A minibinder for a putative bacterial 3-methyladenine DNA glycosylase

A surface made mostly of loops poses an awkward chemical problem: a binder must cover its nonpolar groups while accommodating charges and backbone atoms that water already satisfies. This site, on a putative 3-methyladenine DNA glycosylase from bacteria, presented such a mixture to a helical minibinder of 64 residues. All structures and binding outcomes here were computed, and none was measured experimentally.

Target sequence: MARVLHKTFFNRSTTQVAQDLLGKQLCRRLEYGKILRARITETEAYDGFEDKASHAHKGATTRNVVMFGPPGRTYIYLCYGVHWLLNLTTREKGYPAAVLIRGVEGVDGPGRTTKFFQLDSQYNDQQLSRVHGLWIEDDGLEVDPSQIRATPRVGVDYAGPEWSQMPWRYVWQRNG

Starting binder: DKEEEIREQVAKAIREFLSEEEINEKSLKKLEKKLKKILKKTKNKDTVKSIEGFIKFYAEKIAQ

Structure prediction before any mutation:
């Protein structure tokens, strides 16, 4: 039986959550009861006050204050005016941290992923749950840690040489 | 790790502030005073900058 992930899963180290989300199923209920399910294949961690790649690095804004909230909530924002990006909060309330979902099986790229799941601002700042129609399931598939590659995050050169090279992008490479 | 403990103390202070029944000038000054004590212990200037931005955001929000 598939189990829905709750806040206790997300109230942990952001980099560990980002890795543990690989292989879990992102689920979205559409109109007429159709459910989209796809396994997460790529994530990025954004963690803490010091992460120069994180939206929270310079403090709170109306947009990013969700990052300071409780774990297991969505933080969805419009990037470049055209792409919705899905982030999931981690760590305790007051600590700004989140995991960006960059890809699922068959769909590469964070904007393409949200387009596949038909997500926009209506799903921002919500608890992940079946009631709200966006949730994550663990169906017992175990991801072999040797299949996970940690690499620098994409598009964060503005964060400087230290933070642009942090290996906080996690890619599940099922064929090695 | 001393810096991780400092970050945890900062997060706890922010959580308490965000959980106040009223977020106002008094609660922000209380937070600011607490954070100044905690941040004297850190050598990480980026943490300090992030917190200064957080306080500025709420100061502007409260003043409106």
């Amino acid at each position: 039986m598939a189990r829905v992930l709750h806040k206790t899963f997300f109230n942990r180290s952001t980099t560990q959550v980002a890795q543990d989300l690989l292989g879990k199923q992102l689920c979205r209920r559409l109109e007429y009861g159709k459910i989209l399910r796809a396994r997460i294949t790529e994530t990025e961690a954004y963690d803490g006050f010091e992460d120069k790649a994180s939206h929270a690095h310079k403090g709170a804004t109306t947009r990013n204050v969700v990052m300071f909230g409780p774990p297991g909530r969505t933080y969805i924002y419009l990037c470049y005016g055209v792409h919705w990006l899905l982030n999931l909060t981690t760590r305790e309330k007051g600590y700004p941290a989140a995991v960006l979902i960059r890809g699922v099986e068959g769909v590469d790229g964070p904007g393409r992923t949200t387009k596949f799941f038909q997500l926009d601002s209506q799903y921002n700042d919500q608890q992940l749950s079946r009631v709200h129609g966006l949730w994550i399931e663990d169906d017992g598939l175990e991801v072999d840690p040797s299949q996970i590659r940690a690499t620098p995050r994409v598009g964060v050169d503005y964060a400087g040489p230290e933070w642009s090279q942090m290996p906080w992008r996690y890619v599940w490479q099922r064929n090695g | 790790d001393k810096e991780e403990e400092i970050r945890e103390q900062v997060a706890k202070a922010i959580r308490e502030f965000l959980s106040e029944e009223e977020i106002n000038e008094k609660s922000l000054k209380k937070l600011e005073k607490k954070l100044k004590k905690i941040l004297k212990k850190t050598k990480n200037k980026d943490t300090v900058k992030s917190i200064e931005g957080f306080i500025k955001f709420y100061a502007e929000k409260i003043a409106q």

Each variant was made from, and compared with, the best design so far, called the parent sequence.

The first variant had glutamine in place of Ile14 and serine in place of Asn44. Ile14, in the binder's first helix, had rested against target Phe49, Phe68 and Gly94, while the loop residue Asn44 hydrogen-bonded to target Glu50. Together, the mutations greatly weakened predicted binding. No reliable pose emerged. A polar amide may have suited the aromatic patch poorly, but the two effects could not be separated.

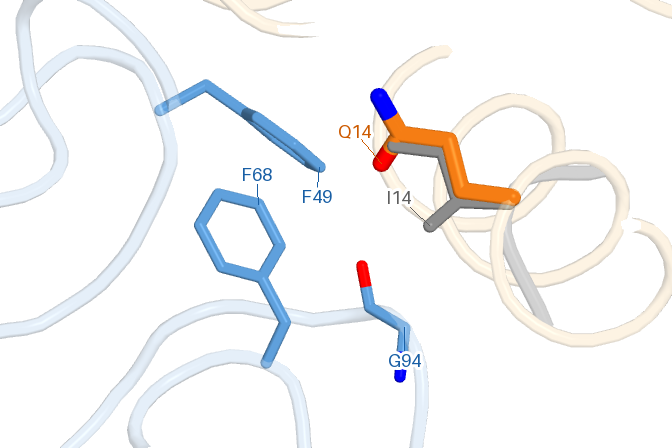
Glutamine (new, orange) in place of Ile14 (old, gray), overlaid on the parent pose with target Phe49, Phe68 and Gly94 (blue). The close-ups each come from a single predicted structure, whose polar contacts are dashed; the text goes by what most predictions agree on, which may be fewer bonds.

Next came tyrosine in place of Thr47, a third-helix residue that also hydrogen-bonded to target Glu50. This variant's computed affinity was far lower than the parent's, and its placement was uncertain. The large ring probably did not fit where threonine had.

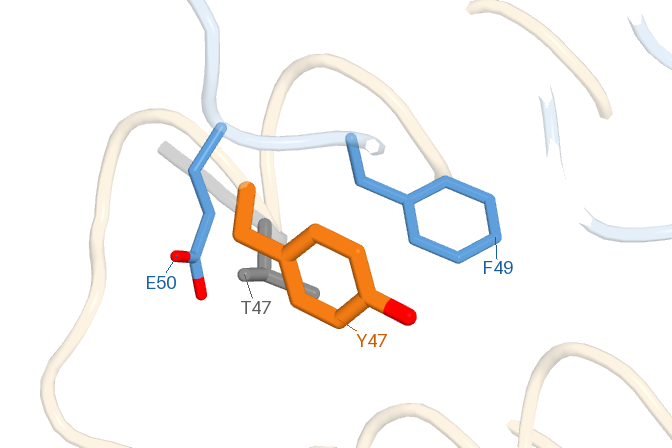
Tyrosine in place of Thr47, overlaid on the parent pose near target Phe49 and Glu50.

The binder was then altered by glycine in place of Ser50, which had touched target Phe49 and hydrogen-bonded to the backbone of target Ala56 and His57. Its modelled grip tightened greatly, and this became the parent sequence. Gly50 only grazed target Phe49 and residues 57 to 59. Binder Asp46 gained contact with target His57, while binder Val10 lost contact with target Phe49. Removing the side chain may have let the third helix settle against the loop, a fit worth more than the hydrogen bonding.

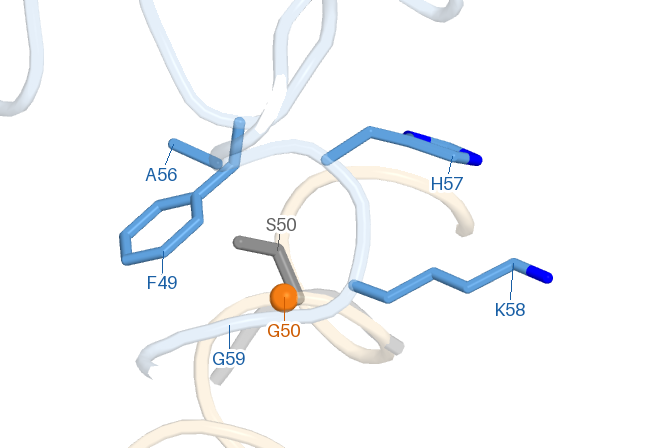
Glycine in place of Ser50, with target Phe49 and Ala56 through Gly59.

Farther along that helix, glycine in place of Phe57 removed a ring that lay across target Ala60, Thr61 and Thr62. The complex was predicted to form much less readily, and no dependable arrangement was found. The ring's cover of this loop was probably important, and glycine may also have destabilized the helix.

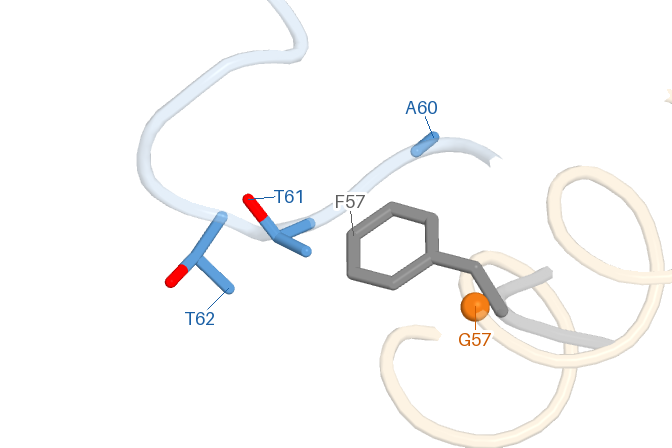
Glycine in place of Phe57, with target Ala60, Thr61 and Thr62.

With lysine in place of Phe57, the same three target residues were offered a long, charged chain. Binding was expected to fall far below the parent's. The contacts could not be assigned, but a flexible cation was presumably a poor substitute for a flat, nonpolar face.

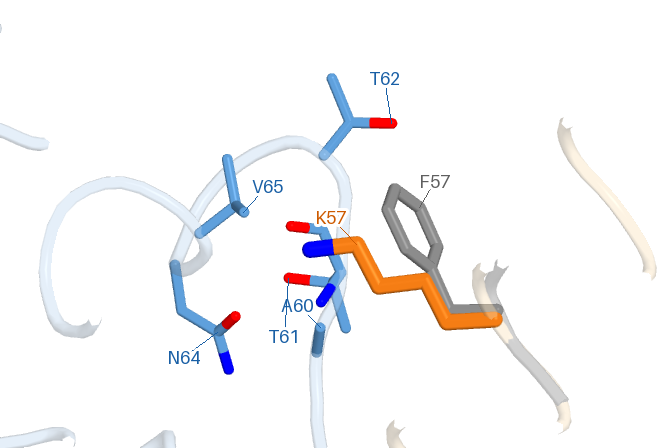
Lysine in place of Phe57, overlaid on the parent pose near target Ala60, Thr61, Thr62, Asn64 and Val65.

Another variant combined lysine in place of Arg15, which leaned on target Lys93, with asparagine in place of Gly50, which skimmed target Phe49 and the His57 loop. The pair sharply weakened predicted binding and left the pose unresolved. Renewed crowding at position 50 would agree with glycine's advantage over serine, although neither mutation was tested alone.

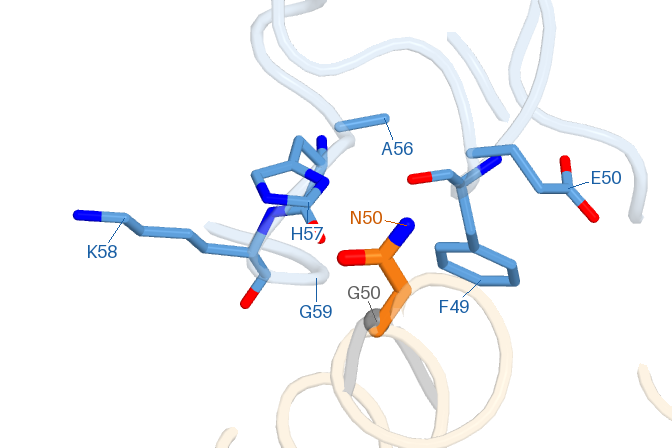
Asparagine in place of Gly50, overlaid on the parent pose near target Phe49, Glu50 and Ala56 through Gly59.

Tryptophan in place of Thr47 was paired with tyrosine in place of Ile51. The threonine had hydrogen-bonded to target Glu50, and the isoleucine had sat against target Phe49. Computed affinity was much lower than the parent's, with no trustworthy pose. Two large rings a helical turn apart may have overfilled this region.

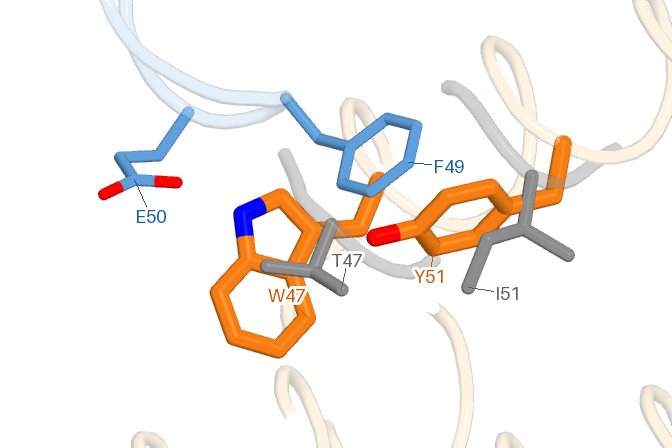
Tryptophan in place of Thr47 and tyrosine in place of Ile51, with target Phe49 and Glu50.

The binder next received glycine in place of Arg15, the neighbor of target Lys93. Its predicted hold tightened, and Gly15 joined Gly50 in the parent sequence. The new glycine lightly brushed target Lys93 and Gly94, and binder Ile14 lost its contact with target Phe68. The contacts alone did not explain the gain, though removing bulk and positive charge beside a lysine may have helped.

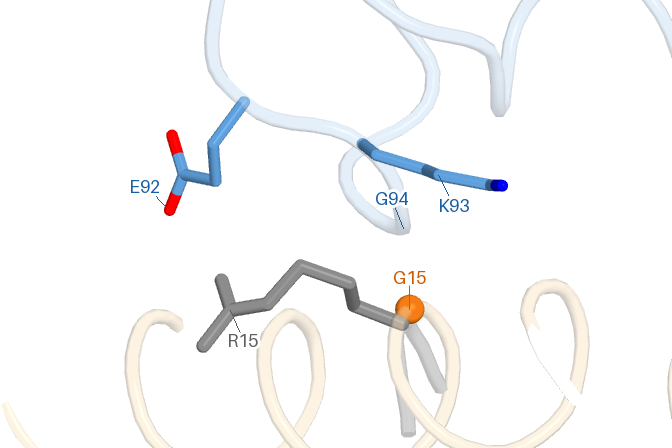
Glycine in place of Arg15, with target Glu92, Lys93 and Gly94.

Asparagine in place of Asp46 neutralized a third-helix residue that touched target Glu50 and formed a salt bridge with target Lys52. The modelled complex formed about as readily, and the parent was kept. Asn46 touched both residues and hydrogen-bonded to the backbone of Glu50, perhaps compensating for the lost ion pair.

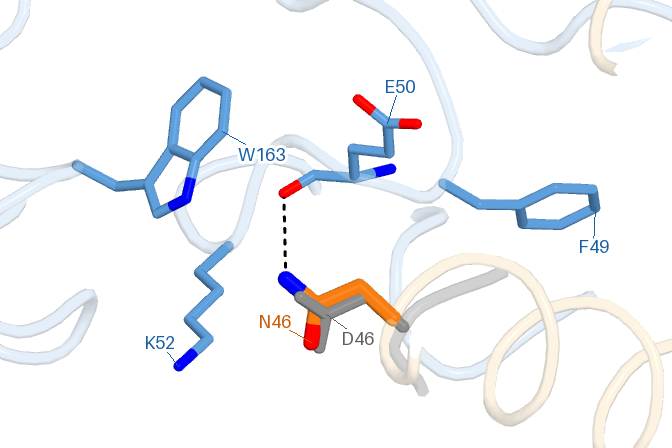
Asparagine in place of Asp46, with target Phe49, Glu50, Lys52 and Trp163.

Tryptophan in place of binder Lys49 changed a third-helix residue that lay against target Lys58 despite their shared charge. Binding was expected to decrease steeply, and the binder could not be placed with confidence. Any relief from repulsion was apparently outweighed, possibly by the difficulty of fitting a rigid indole beside the loop.

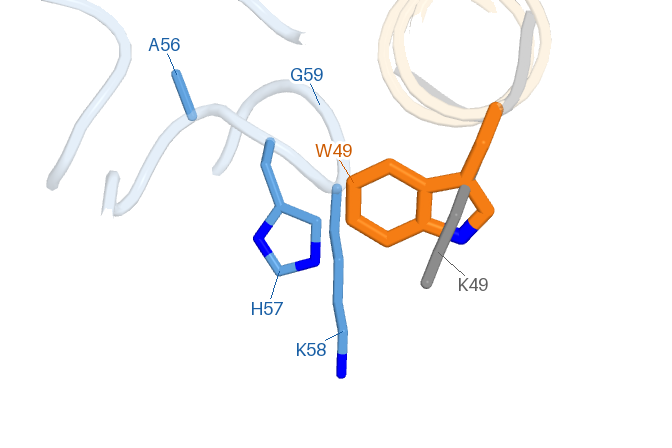
Tryptophan in place of binder Lys49, overlaid on the parent pose near target Ala56 through Gly59.

Leucine in place of Phe57 exchanged the ring over target Ala60, Thr61 and Thr62 for a branched hydrocarbon. This greatly weakened predicted binding and gave no convincing pose. Taken with glycine and lysine, it suggested that the position needed the breadth and flatness of a ring as well as hydrophobicity.

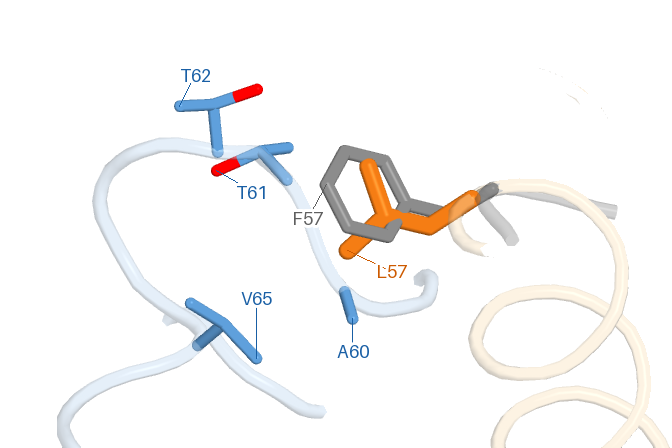
Leucine in place of Phe57, with target Ala60, Thr61, Thr62 and Val65.

Proline in place of Leu18 came with isoleucine in place of Phe54. Both original residues had touched target Phe68, and Phe54 also met target Ala60. The variant's computed affinity was far below the parent's. The binder adopted a different pose, with Pro18 just reaching target Lys93 and Ile54 against target Ala60 and Val65. Proline may have distorted the first helix, or the missing ring may have undone the packing around target Phe68.

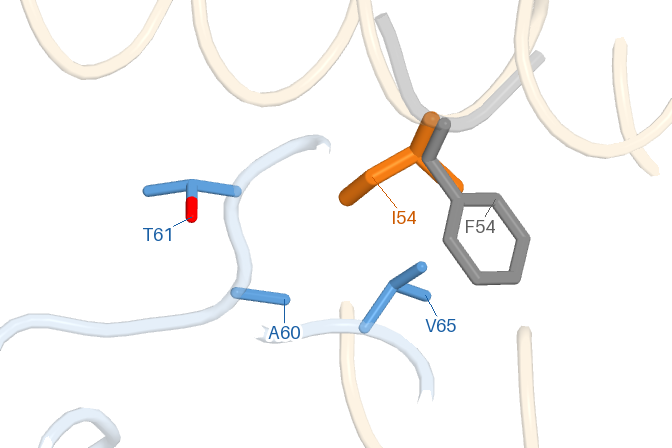
Isoleucine in place of Phe54, with the parent overlaid on the variant's pose near target Ala60, Thr61 and Val65.

The binder was then given arginine in place of Glu8, which had no consistent target partner, and serine in place of Asn44, which hydrogen-bonded to target Glu50. Its modelled grip tightened, and both mutations entered the parent sequence. Ser44 preserved the bond to Glu50, while binder Thr47 lost its own. Arg8 sat near the like-charged target Arg91, so the contacts offered no clear explanation, and neither mutation could be credited alone. Serine's acceptability here did suggest that Gln14 had been the first variant's main liability.

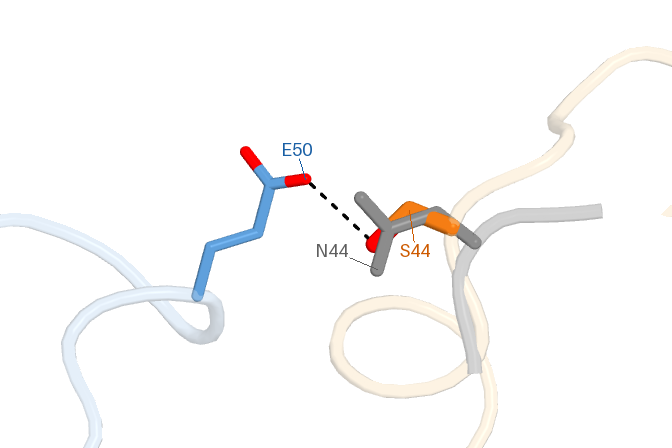
Serine in place of Asn44, with target Glu50.

Glutamate in place of Asp46 lengthened the side chain that touched target Glu50 and His57 and paired with target Lys52. The complex was predicted to form about as readily, so aspartate stayed. Glu46 kept those interactions but brought its charge near Glu50, and its extra reach seemed to offer no net benefit.

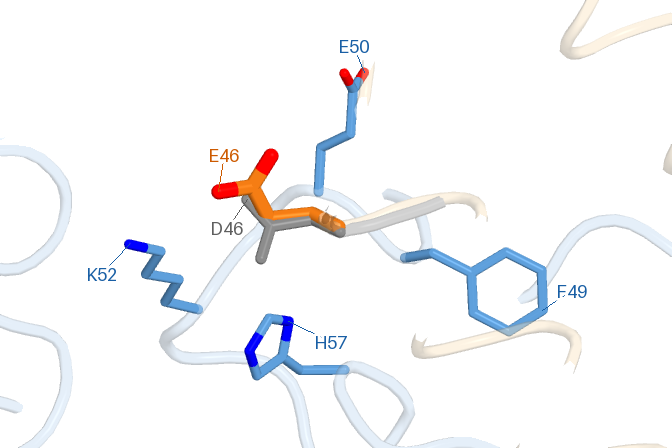
Glutamate in place of Asp46, with target Phe49, Glu50, Lys52 and His57.

Threonine in place of Gly15 added a side chain where the binder had only skimmed target Lys93 and Gly94. Binding was expected to decrease, and glycine was retained. Yet Thr15 hydrogen-bonded to the backbone of both residues, while binder Ala11 and Ile14 gained contacts with target Gly94 and Phe68, respectively. These additions did not explain the decline. Accommodating a side chain here may have cost more than its contacts returned.

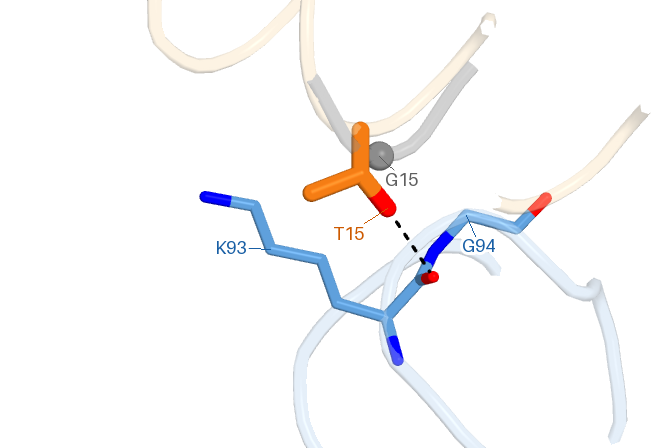
Threonine in place of Gly15, with target Lys93 and Gly94.

Aspartate in place of Ser19 put a negative charge at a first-helix position that hydrogen-bonded to target Lys93. It had essentially no effect on predicted binding and was not carried forward. Asp19 lay against the lysine and formed a salt bridge, perhaps worth little extra because water competes well for charged groups.

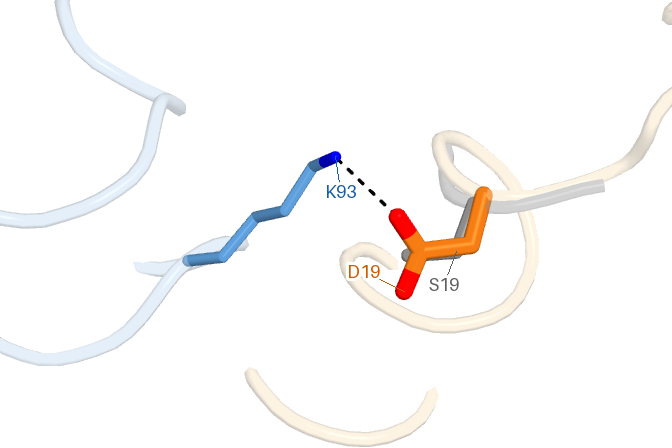
Aspartate in place of Ser19, with target Lys93.

Leucine in place of binder Lys49 removed the positive charge resting against target Lys58. Binding was expected to stay roughly level, and the parent was kept. Leu49 made only glancing contact with target His57 and Lys58, so reduced repulsion may have balanced reduced packing. This also pointed to bulk as tryptophan's likely problem.

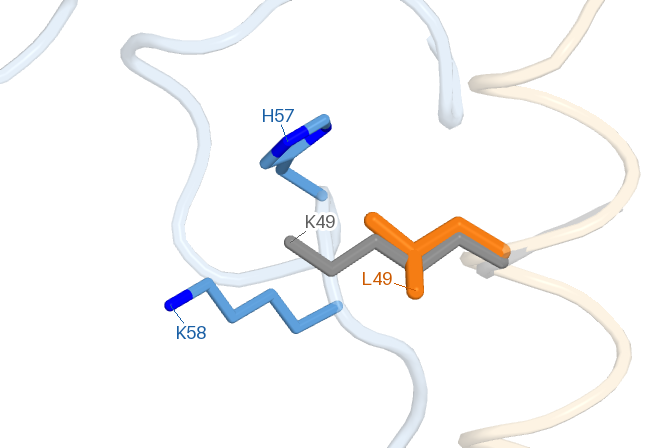
Leucine in place of binder Lys49, with target His57 and Lys58.

The best design overall carried arginine in place of Glu8, glycine in place of Arg15, serine in place of Asn44 and glycine in place of Ser50. Its predicted binding was far better than the starting binder's, and its interface was modelled with confidence.

Final binder: DKEEEIRRQVAKAIGEFLSEEEINEKSLKKLEKKLKKILKKTKSKDTVKGIEGFIKFYAEKIAQ

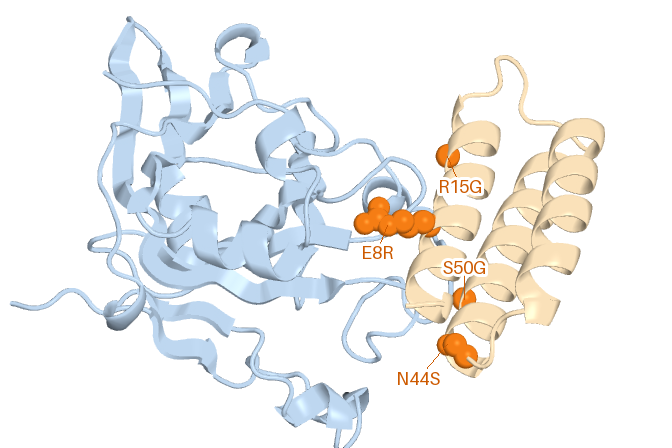
The final complex, with the target pale blue, the binder pale orange and the side chains that differ from the start as orange spheres.

Overall, the predictions favored a nonpolar center: binder Ile14 and Ile51 against target Phe49, Phe54 against target Ala60 and Phe68, and Phe57 across target residues 60 to 62. The case for the Phe57 ring was clearest, since the other three were changed only in pairs. Where the helices passed target loops, the predictions favored glycine, strongly at binder position 50 and also at 15, even over side chains that made hydrogen bonds.

Around that center, the favored design placed binder Arg7 and Ser44 at target Glu50, Glu4 at target Arg91, Asp46 at target Lys52 and Ser19 at target Lys93. Positions 46 and 19 accepted either neutral polar or acidic residues, and binder position 49 accepted lysine or leucine. The predictions disfavored large aromatics at binder positions 47 and 49 and, less certainly, a polar residue at 14, tyrosine at 51, proline at 18 or loss of the ring at 54.